The starting design was a nanobody set against a helix and a nearby loop of an archease domain-containing protein from Anaerolineaceae. All structures and outcomes here were computed, not measured, and real binding may differ.

Target: MILSGYEEVEHTADVALRVWGEDFFDLLKQSARGMYALMGIKRKHGQKTEVSFEIDPGSMEMQLVDFLNELLFMIDDKAIYFDNFSLLNSMDVLVVSAIGHKIESYQRSIKAVTFHNLDITETKTGCETTITFDV

Starting nanobody: QVQLVESGGGLVRTGGSLRLSCAASGSTFGLGSFKWYRQAPGLQREWIATILYDGDTVYASSVEGRFTGSRENEETVYLYLNNLEPEDTAVYYCEVLMRIGRTTYWGQGTQVTVSS

The predicted pose of the binder on its target:
């Protein structure tokens, strides 16, 4: 049984992911991994950078959308994607660290993550959602 | 307000080459990356390349090796189209991302037609 993960939702009109995690932070990680997989990102050999992301307070849906759209901005502005996500602080402001990598190429661009039909729900083993992308 | 104008499109035979340009004007402080897209009749717009502020370029795997992006300066980028085939026929658009405010602007497009 896989306690966290992602899968592409097969649909003719929408580009979407089903995502599940053991907790909200795990859901954020799986969402990022799934989004990058949809794009078909290939890593460029070279330097890595450690960065942190500060996610403003809000609903889980707001935080998820803001987080993923920041990741998309980094692709568009710097050609960098991230892995090795770690939670640094969750008391007042959610602070996430990650390792950045240069992108060699990718197959599909994503313009934005949307709130369309976004609903993060609790499950017996954590939480899940479906994410719809604007391409 | 930023205005983008693409140019350099035209009719070319299979195997030929073209250089497209995209020039930004207006309130051009804070320009970031430029993207090239194309749209063939009846198809969805397809991302082709992103040209970063420093001139480094990332390509869609579908055009890697045949198309080359470059950046002349902060306001002007090129797309070199080589070994063109009829399936490359499309309207080619550029888009610029503003670093401040993260808004984007689009051009009107330039037609590329590749004849057999």
């Amino acid at each position: 049984m896989i306690l966290s993960g992602y899968e592409e939702v097969e649909h003719t009109a929408d580009v979407a992911l089903r995502v599940w995690g053991e907790d909200f932070f795990d859901l954020l990680k799986q969402s990022a991994r799934g989004m990058y997989a949809l794009m078909g990102i290939k890593r460029k050999h070279g330097q890595k950078t450690e960065v942190s992301f500060e996610i403003d307070p809000g609903s889980m849906e707001m935080q998820l959308v803001d987080f993923l759209n920041e990741l998309l901005f980094m692709i568009d502005d710097k050609a960098i994607y991230f892995d090795n996500f770690s939670l640094l602080n969750s008391m007042d402001v959610l602070v996430v660290s990650a390792i950045g990598h240069k992108i060699e190429s990718y197959q599909r661009s994503i313009k934005a993550v949307t709130f369309h039909n976004l609903d993060i729900t609790e499950t017996k083993t954590g939480c899940e959602t479906t994410i719809t992308f604007d391409v | 307000q930023v205005q983008l104008v693409e140019s350099g499109g035209g009719l070319v035979r299979t195997g030929g080459s073209l250089r497209l340009s995209c020039a930004a004007s207006g309130s051009t402080f804070g320009l970031g990356s430029f993207k090239w897209y194309r749209q063939a009749p009846g198809l969805q717009r397809e991302w082709i390349a992103t040209i970063l502020y420093d001139g480094d370029t990332v390509y869609a795997s579908s055009v890697e090796g045949r198309f080359t992006g470059s950046r002349e300066n902060e306001e002007t980028v090129y797309l070199y189209l080589n070994n063109l085939e009829p399936e490359d026929t499309a309207v080619y658009y550029c888009e610029v991302l503003m670093r401040i405010g993260r808004t984007t602007y689009w051009g009107q497009g330039t037609q590329v037609t590749v004849s057999s």

Residues are numbered sequentially along each chain, not by an antibody scheme. The binder's CDR loops met the target's helix, where binder Arg102, Lys35 and Arg99 formed salt bridges with target Glu70, Asp76 and Asp77, respectively. Binder Leu97 lay against target Phe73 and Asp76, and binder Leu52 covered the helix's end. In the target's loop, Tyr106 rested against binder Trp47 and Val58 and shared a backbone hydrogen bond with binder Ser61. Each variant of the binder was compared with the baseline, the best design up to that point.

The first swap, Leu31→Ile, changed a CDR1 residue with no lasting target contact. Predicted affinity improved, and this variant became the baseline. Ile31 made no steady contact either, but binder Arg99 now packed against target Asp77. Isoleucine branches closer to the backbone, so it may have acted indirectly, by shaping the loop.

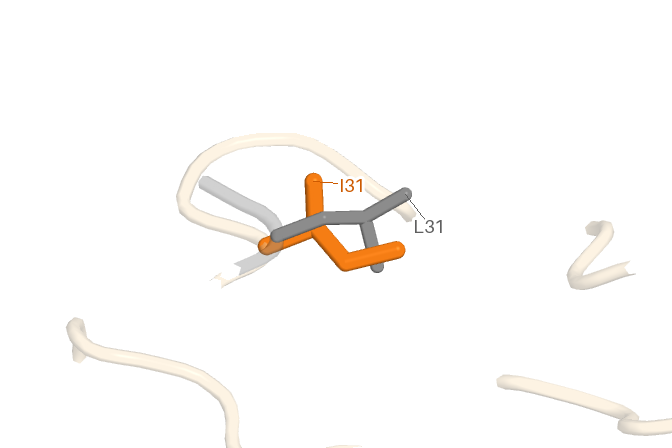
Leu31→Ile, with the old side chain gray and the new one orange; target residues, blue in these close-ups, are too distant to appear here. Here and below, any dashes link polar atoms that lie close in one sampled model; a bond that most other predictions lack is treated as absent in the text.

The next variant combined Ser33→Gly in CDR1 with Arg102→Pro in CDR3. The serine had hydrogen-bonded to the backbone of target Asp76, while the arginine had paired with target Glu70 and leaned on Phe73. This binder was predicted to fall far short of the baseline. It could not be placed reliably on the target, and either swap might have been responsible.

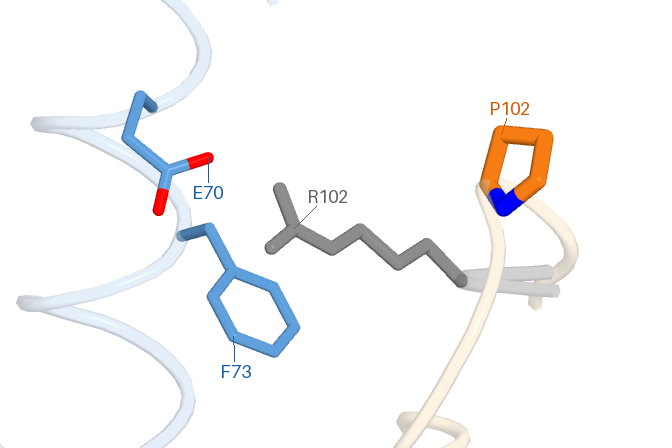
Arg102→Pro beside target Glu70 and Phe73, with the variant overlaid on the earlier pose.

Arg102→Pro was then modeled alone, at the same contact with target Glu70 and Phe73. It appeared to impair binding severely, again leaving no trustworthy placement. This swap was therefore damaging by itself, plausibly because proline lacks arginine's charge and reach and also constrains the backbone.

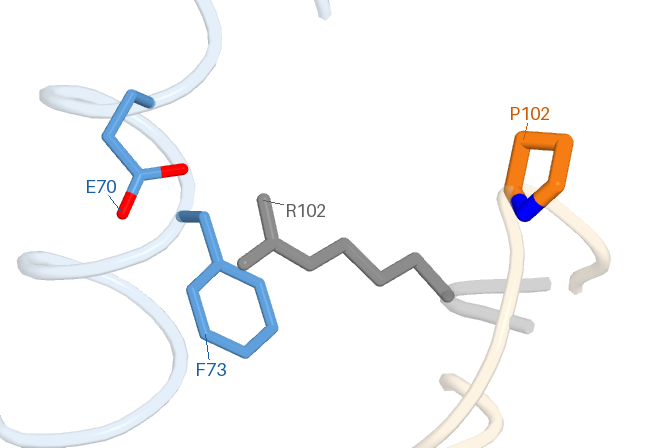
Arg102→Pro with target Glu70 and Phe73.

Another variant paired Arg102→Pro with Tyr53→Ala, at a CDR2 position with no steady hold on the target. Predicted affinity was badly compromised. Neither new residue kept a target contact. Binder Glu64 gained a hydrogen bond to target Ser105, but binder Lys35 lost one to target Ser109, and binder Val58 and Arg99 stopped packing against target Ser105 and Asp77, respectively. The disturbance seemed to spread well beyond CDR3.

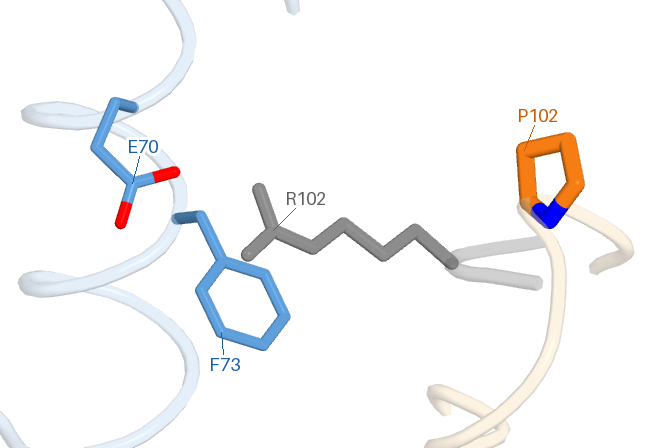
Arg102→Pro in the double variant, with target Glu70 and Phe73.

Tyr53→Ala on its own removed just that unengaged ring. The binder was expected to roughly match the baseline, and the swap was not kept. Alanine made no steady contact either, which pointed to proline as the cause of the preceding loss.

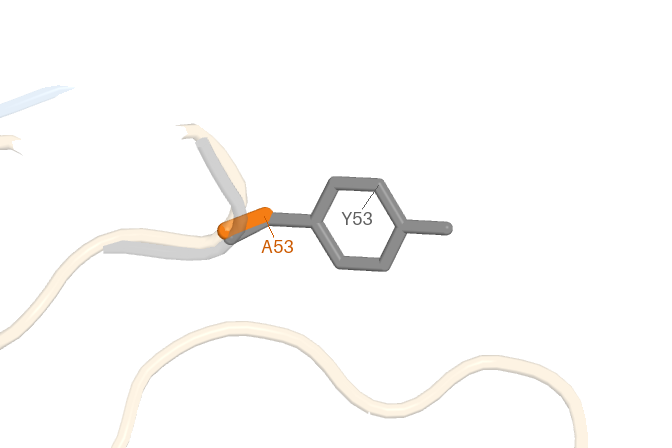
Tyr53→Ala, with no target residue near enough to draw.

Tyr53→Ala was next joined by Ser33→Gly, replacing the serine bonded to the backbone of target Asp76. In the model, the pair impaired binding. Neither new residue held on to the target. Since Ala53 alone had been neutral, glycine was the likelier cause, perhaps because it has no hydroxyl to offer and loosens the backbone.

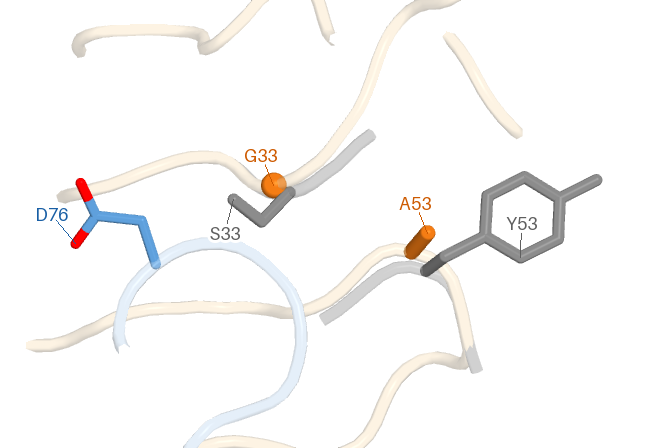
Ser33→Gly and Tyr53→Ala with target Asp76.

Tyr59→Leu altered a CDR2 residue that only grazed target Glu104, Ser105 and Tyr106. Predicted affinity was essentially unaltered, so the baseline stood. Leucine brushed the same residues, suggesting that the ring had added little. Binder Lys35 lost its hydrogen bond to target Ser109 at no evident cost.

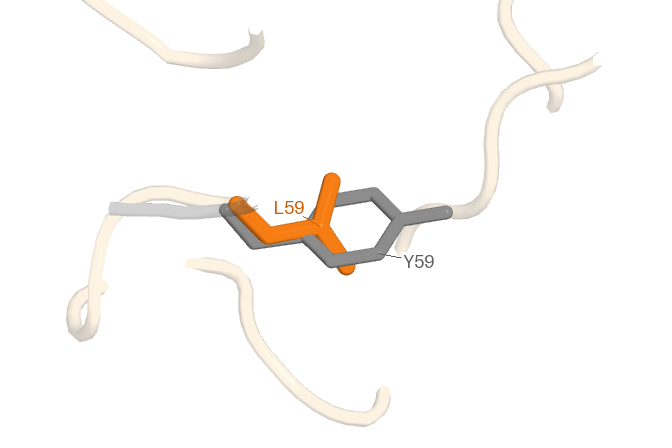
Tyr59→Leu, with no target residue within drawing distance.

Leu52→Ala shortened the CDR2 side chain resting on target Lys78 and Ala79. This binder was predicted to underperform the baseline by a wide margin, and no dependable pose emerged. Leucine can cover both an alanine and the hydrocarbon stem of a lysine, and a lone methyl group was probably too short to do so.

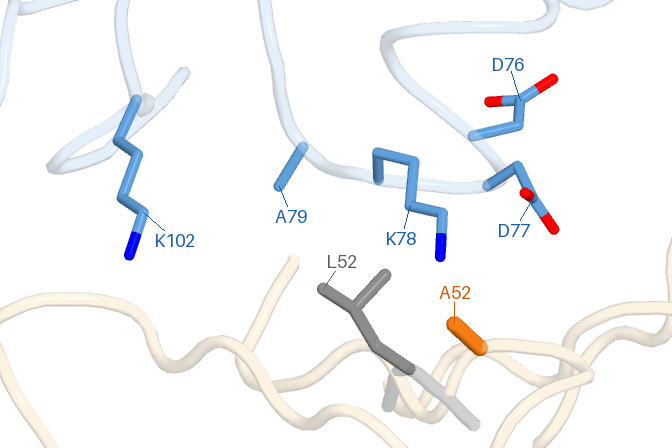
Leu52→Ala with target Asp76, Asp77, Lys78, Ala79 and Lys102.

Thr50→Met and Tyr59→Val came together in CDR2. The threonine had lightly touched target Asp76 and Tyr106, and the tyrosine had skimmed target Glu104 through Tyr106. As modeled, the pair enhanced binding, and both swaps joined Ile31 in the baseline. Met50 packed against target Ile75, Asp76 and Ala79, whereas Val59 merely brushed target Ser105 and Tyr106. Methionine may have filled spare room beside the helix, although neither swap was tested alone.

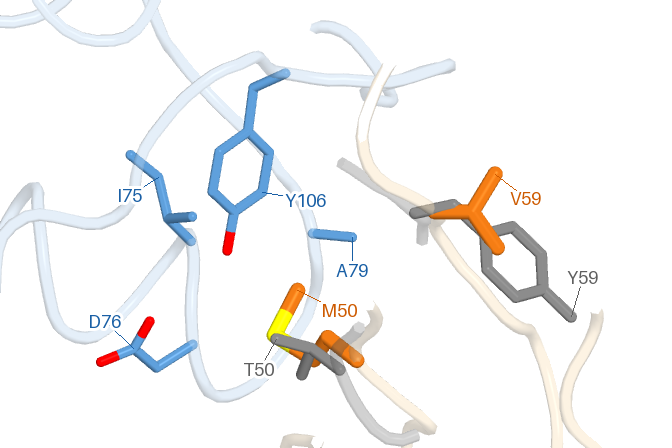
Thr50→Met and Tyr59→Val with target Ile75, Asp76, Ala79 and Tyr106.

On this baseline, Arg102→Pro again replaced the partner of target Glu70 and Phe73. Predicted affinity was compromised. Proline made no lasting contact, and binder Met50, Leu97 and Arg99 lost their packing against target Ala79, Phe73 and Asp77, respectively. Met50 reached target Tyr106 and binder Asp56 formed a salt bridge with target Lys102, but these gains apparently could not offset the loosening of CDR3.

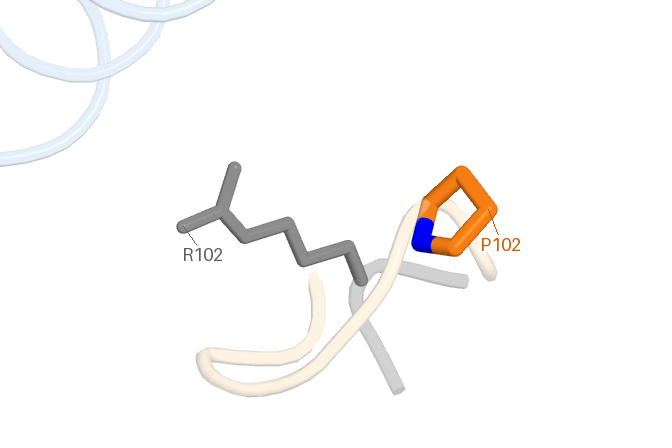
Arg102→Pro with the old binder overlaid on the new pose and no target residue close enough to draw.

Met50→Leu changed the side chain lying against target Ile75, Asp76 and Ala79. This binder was predicted to outbind the baseline and took its place. Leu50 packed only against target Asp76, while binder Arg45, in the framework, gained a hydrogen bond to the backbone of target Val135. The reduced local packing did not explain the gain, though leucine is less flexible than methionine and may have cost less to hold in place.

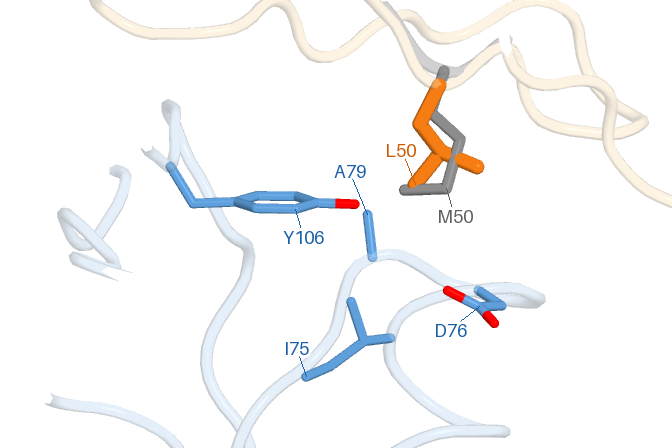
Met50→Leu with target Ile75, Asp76, Ala79 and Tyr106.

Val58→Lys and Arg102→Val changed both the CDR2 contact with target Ser105 and Tyr106 and the CDR3 contact with target Glu70 and Phe73. Modeled binding was greatly impaired, and the binder had no credible placement. A charge at a packing site, the missing salt bridge, or both could have been the cause.

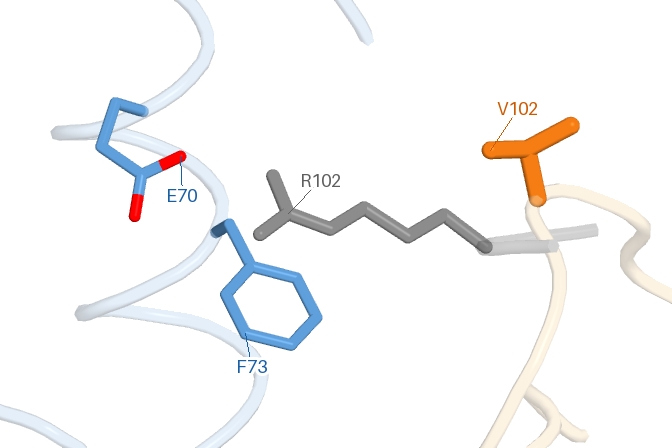
Arg102→Val beside target Glu70 and Phe73, with the variant overlaid on the earlier pose.

Leu52→Ala, at the contact with target Lys78 and Ala79, was then combined with Arg102→Leu, opposite target Glu70 and Phe73. Predicted affinity fell sharply. Of those target partners, Ala52 kept only Lys78 and Leu102 only Phe73. Contacts shifted elsewhere too: binder Ser33 traded its hydrogen bond to target Asp76 for packing, binder Tyr53 gained a backbone hydrogen bond to that aspartate, and binder Leu97 came off target Phe73. Ala52 had been very costly alone, so the share due to Leu102 was unclear.

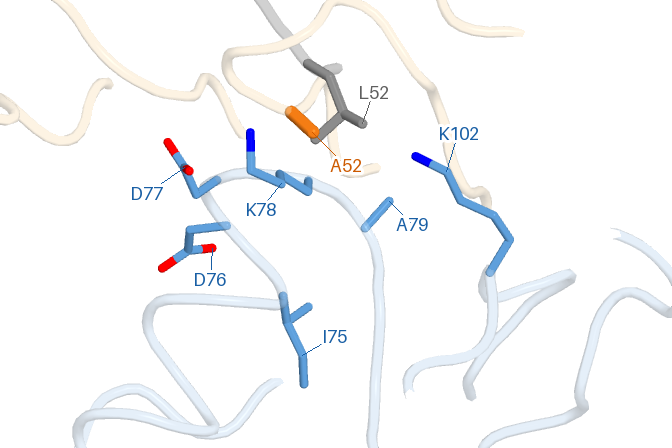
Leu52→Ala with target Ile75 through Ala79 and Lys102.

Arg102→Tyr placed an aromatic ring where arginine had met target Glu70 and Phe73. The binder was expected to underperform the baseline. Tyrosine still lay against Phe73, but the salt bridge was gone, as was the bond from binder Arg45 to target Val135. Packing alone seemed unable to replace the positive charge.

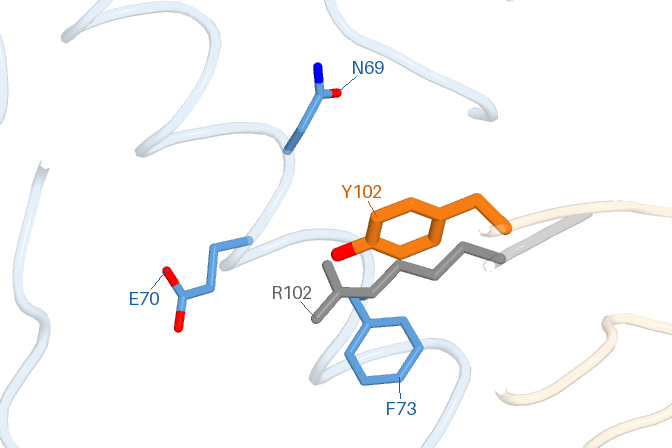
Arg102→Tyr with target Asn69, Glu70 and Phe73.

Val59→Phe enlarged a residue in glancing contact with target Ser105 and Tyr106. In the model it left binding about the same, and valine stayed. Phenylalanine touched those residues just as lightly, consistent with a peripheral position that tolerated different sizes.

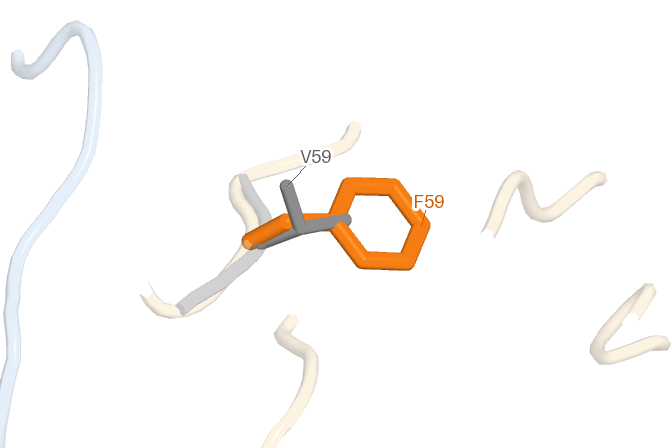
Val59→Phe, with no target residue near enough to show.

Leu52→Phe put a larger side chain at the contact with target Lys78 and Ala79. Predicted affinity was severely compromised. Yet the ring packed against target Asp76, Asp77, Lys78 and Ala79, and binder Leu50 gained packing against target Tyr106. The added contacts did not account for the loss, though the ring may have crowded the helix or screened its charged groups from water.

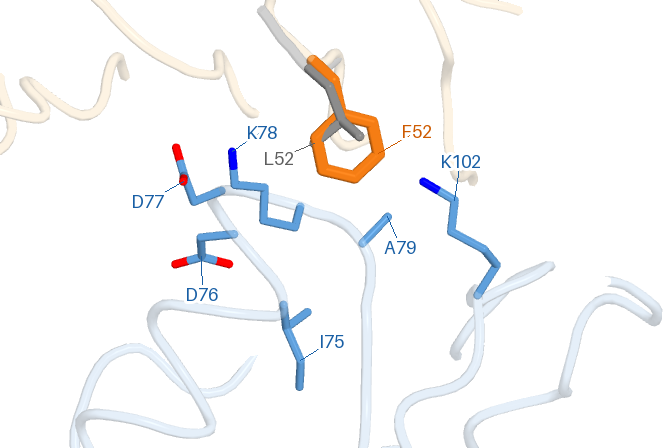
Leu52→Phe with target Ile75 through Ala79 and Lys102.

The best design overall carried Leu31→Ile, Thr50→Leu (by way of methionine) and Tyr59→Val. It was predicted to bind far better than the starting nanobody, with a confidently modeled interface.

Final nanobody: QVQLVESGGGLVRTGGSLRLSCAASGSTFGIGSFKWYRQAPGLQREWIALILYDGDTVVASSVEGRFTGSRENEETVYLYLNNLEPEDTAVYYCEVLMRIGRTTYWGQGTQVTVSS

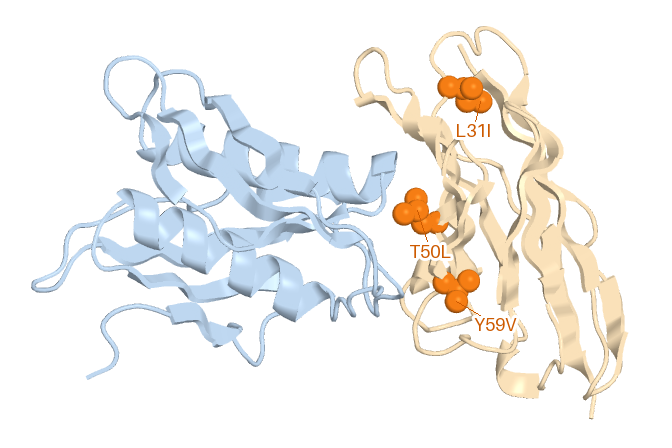
The whole final complex, with the target pale blue, the binder pale orange and the changed side chains as orange spheres.

The predictions favored a binder that met this target's acidic helix with positive charges and well-fitted aliphatic side chains. Binder position 102 did best as arginine, which engaged both Glu70 and Phe73 of the target. Position 52 did best as leucine, against target Lys78 and Ala79, with both smaller and larger replacements faring much worse. Beside target Asp76, the predictions favored leucine at binder position 50 and probably a hydrogen-bonding serine at 33, while Ile31 seemed to help indirectly. Binder Lys35, Leu97 and Arg99 on the helix, and Trp47, Val58 and Ser61 around target Tyr106, also carried the modeled interface, although none was varied alone. Binder positions 53 and 59 tolerated the swaps tried. The changes to avoid, by these predictions, were replacing Arg102 with proline or another uncharged residue, resizing Leu52, and probably stripping Ser33 of its hydroxyl.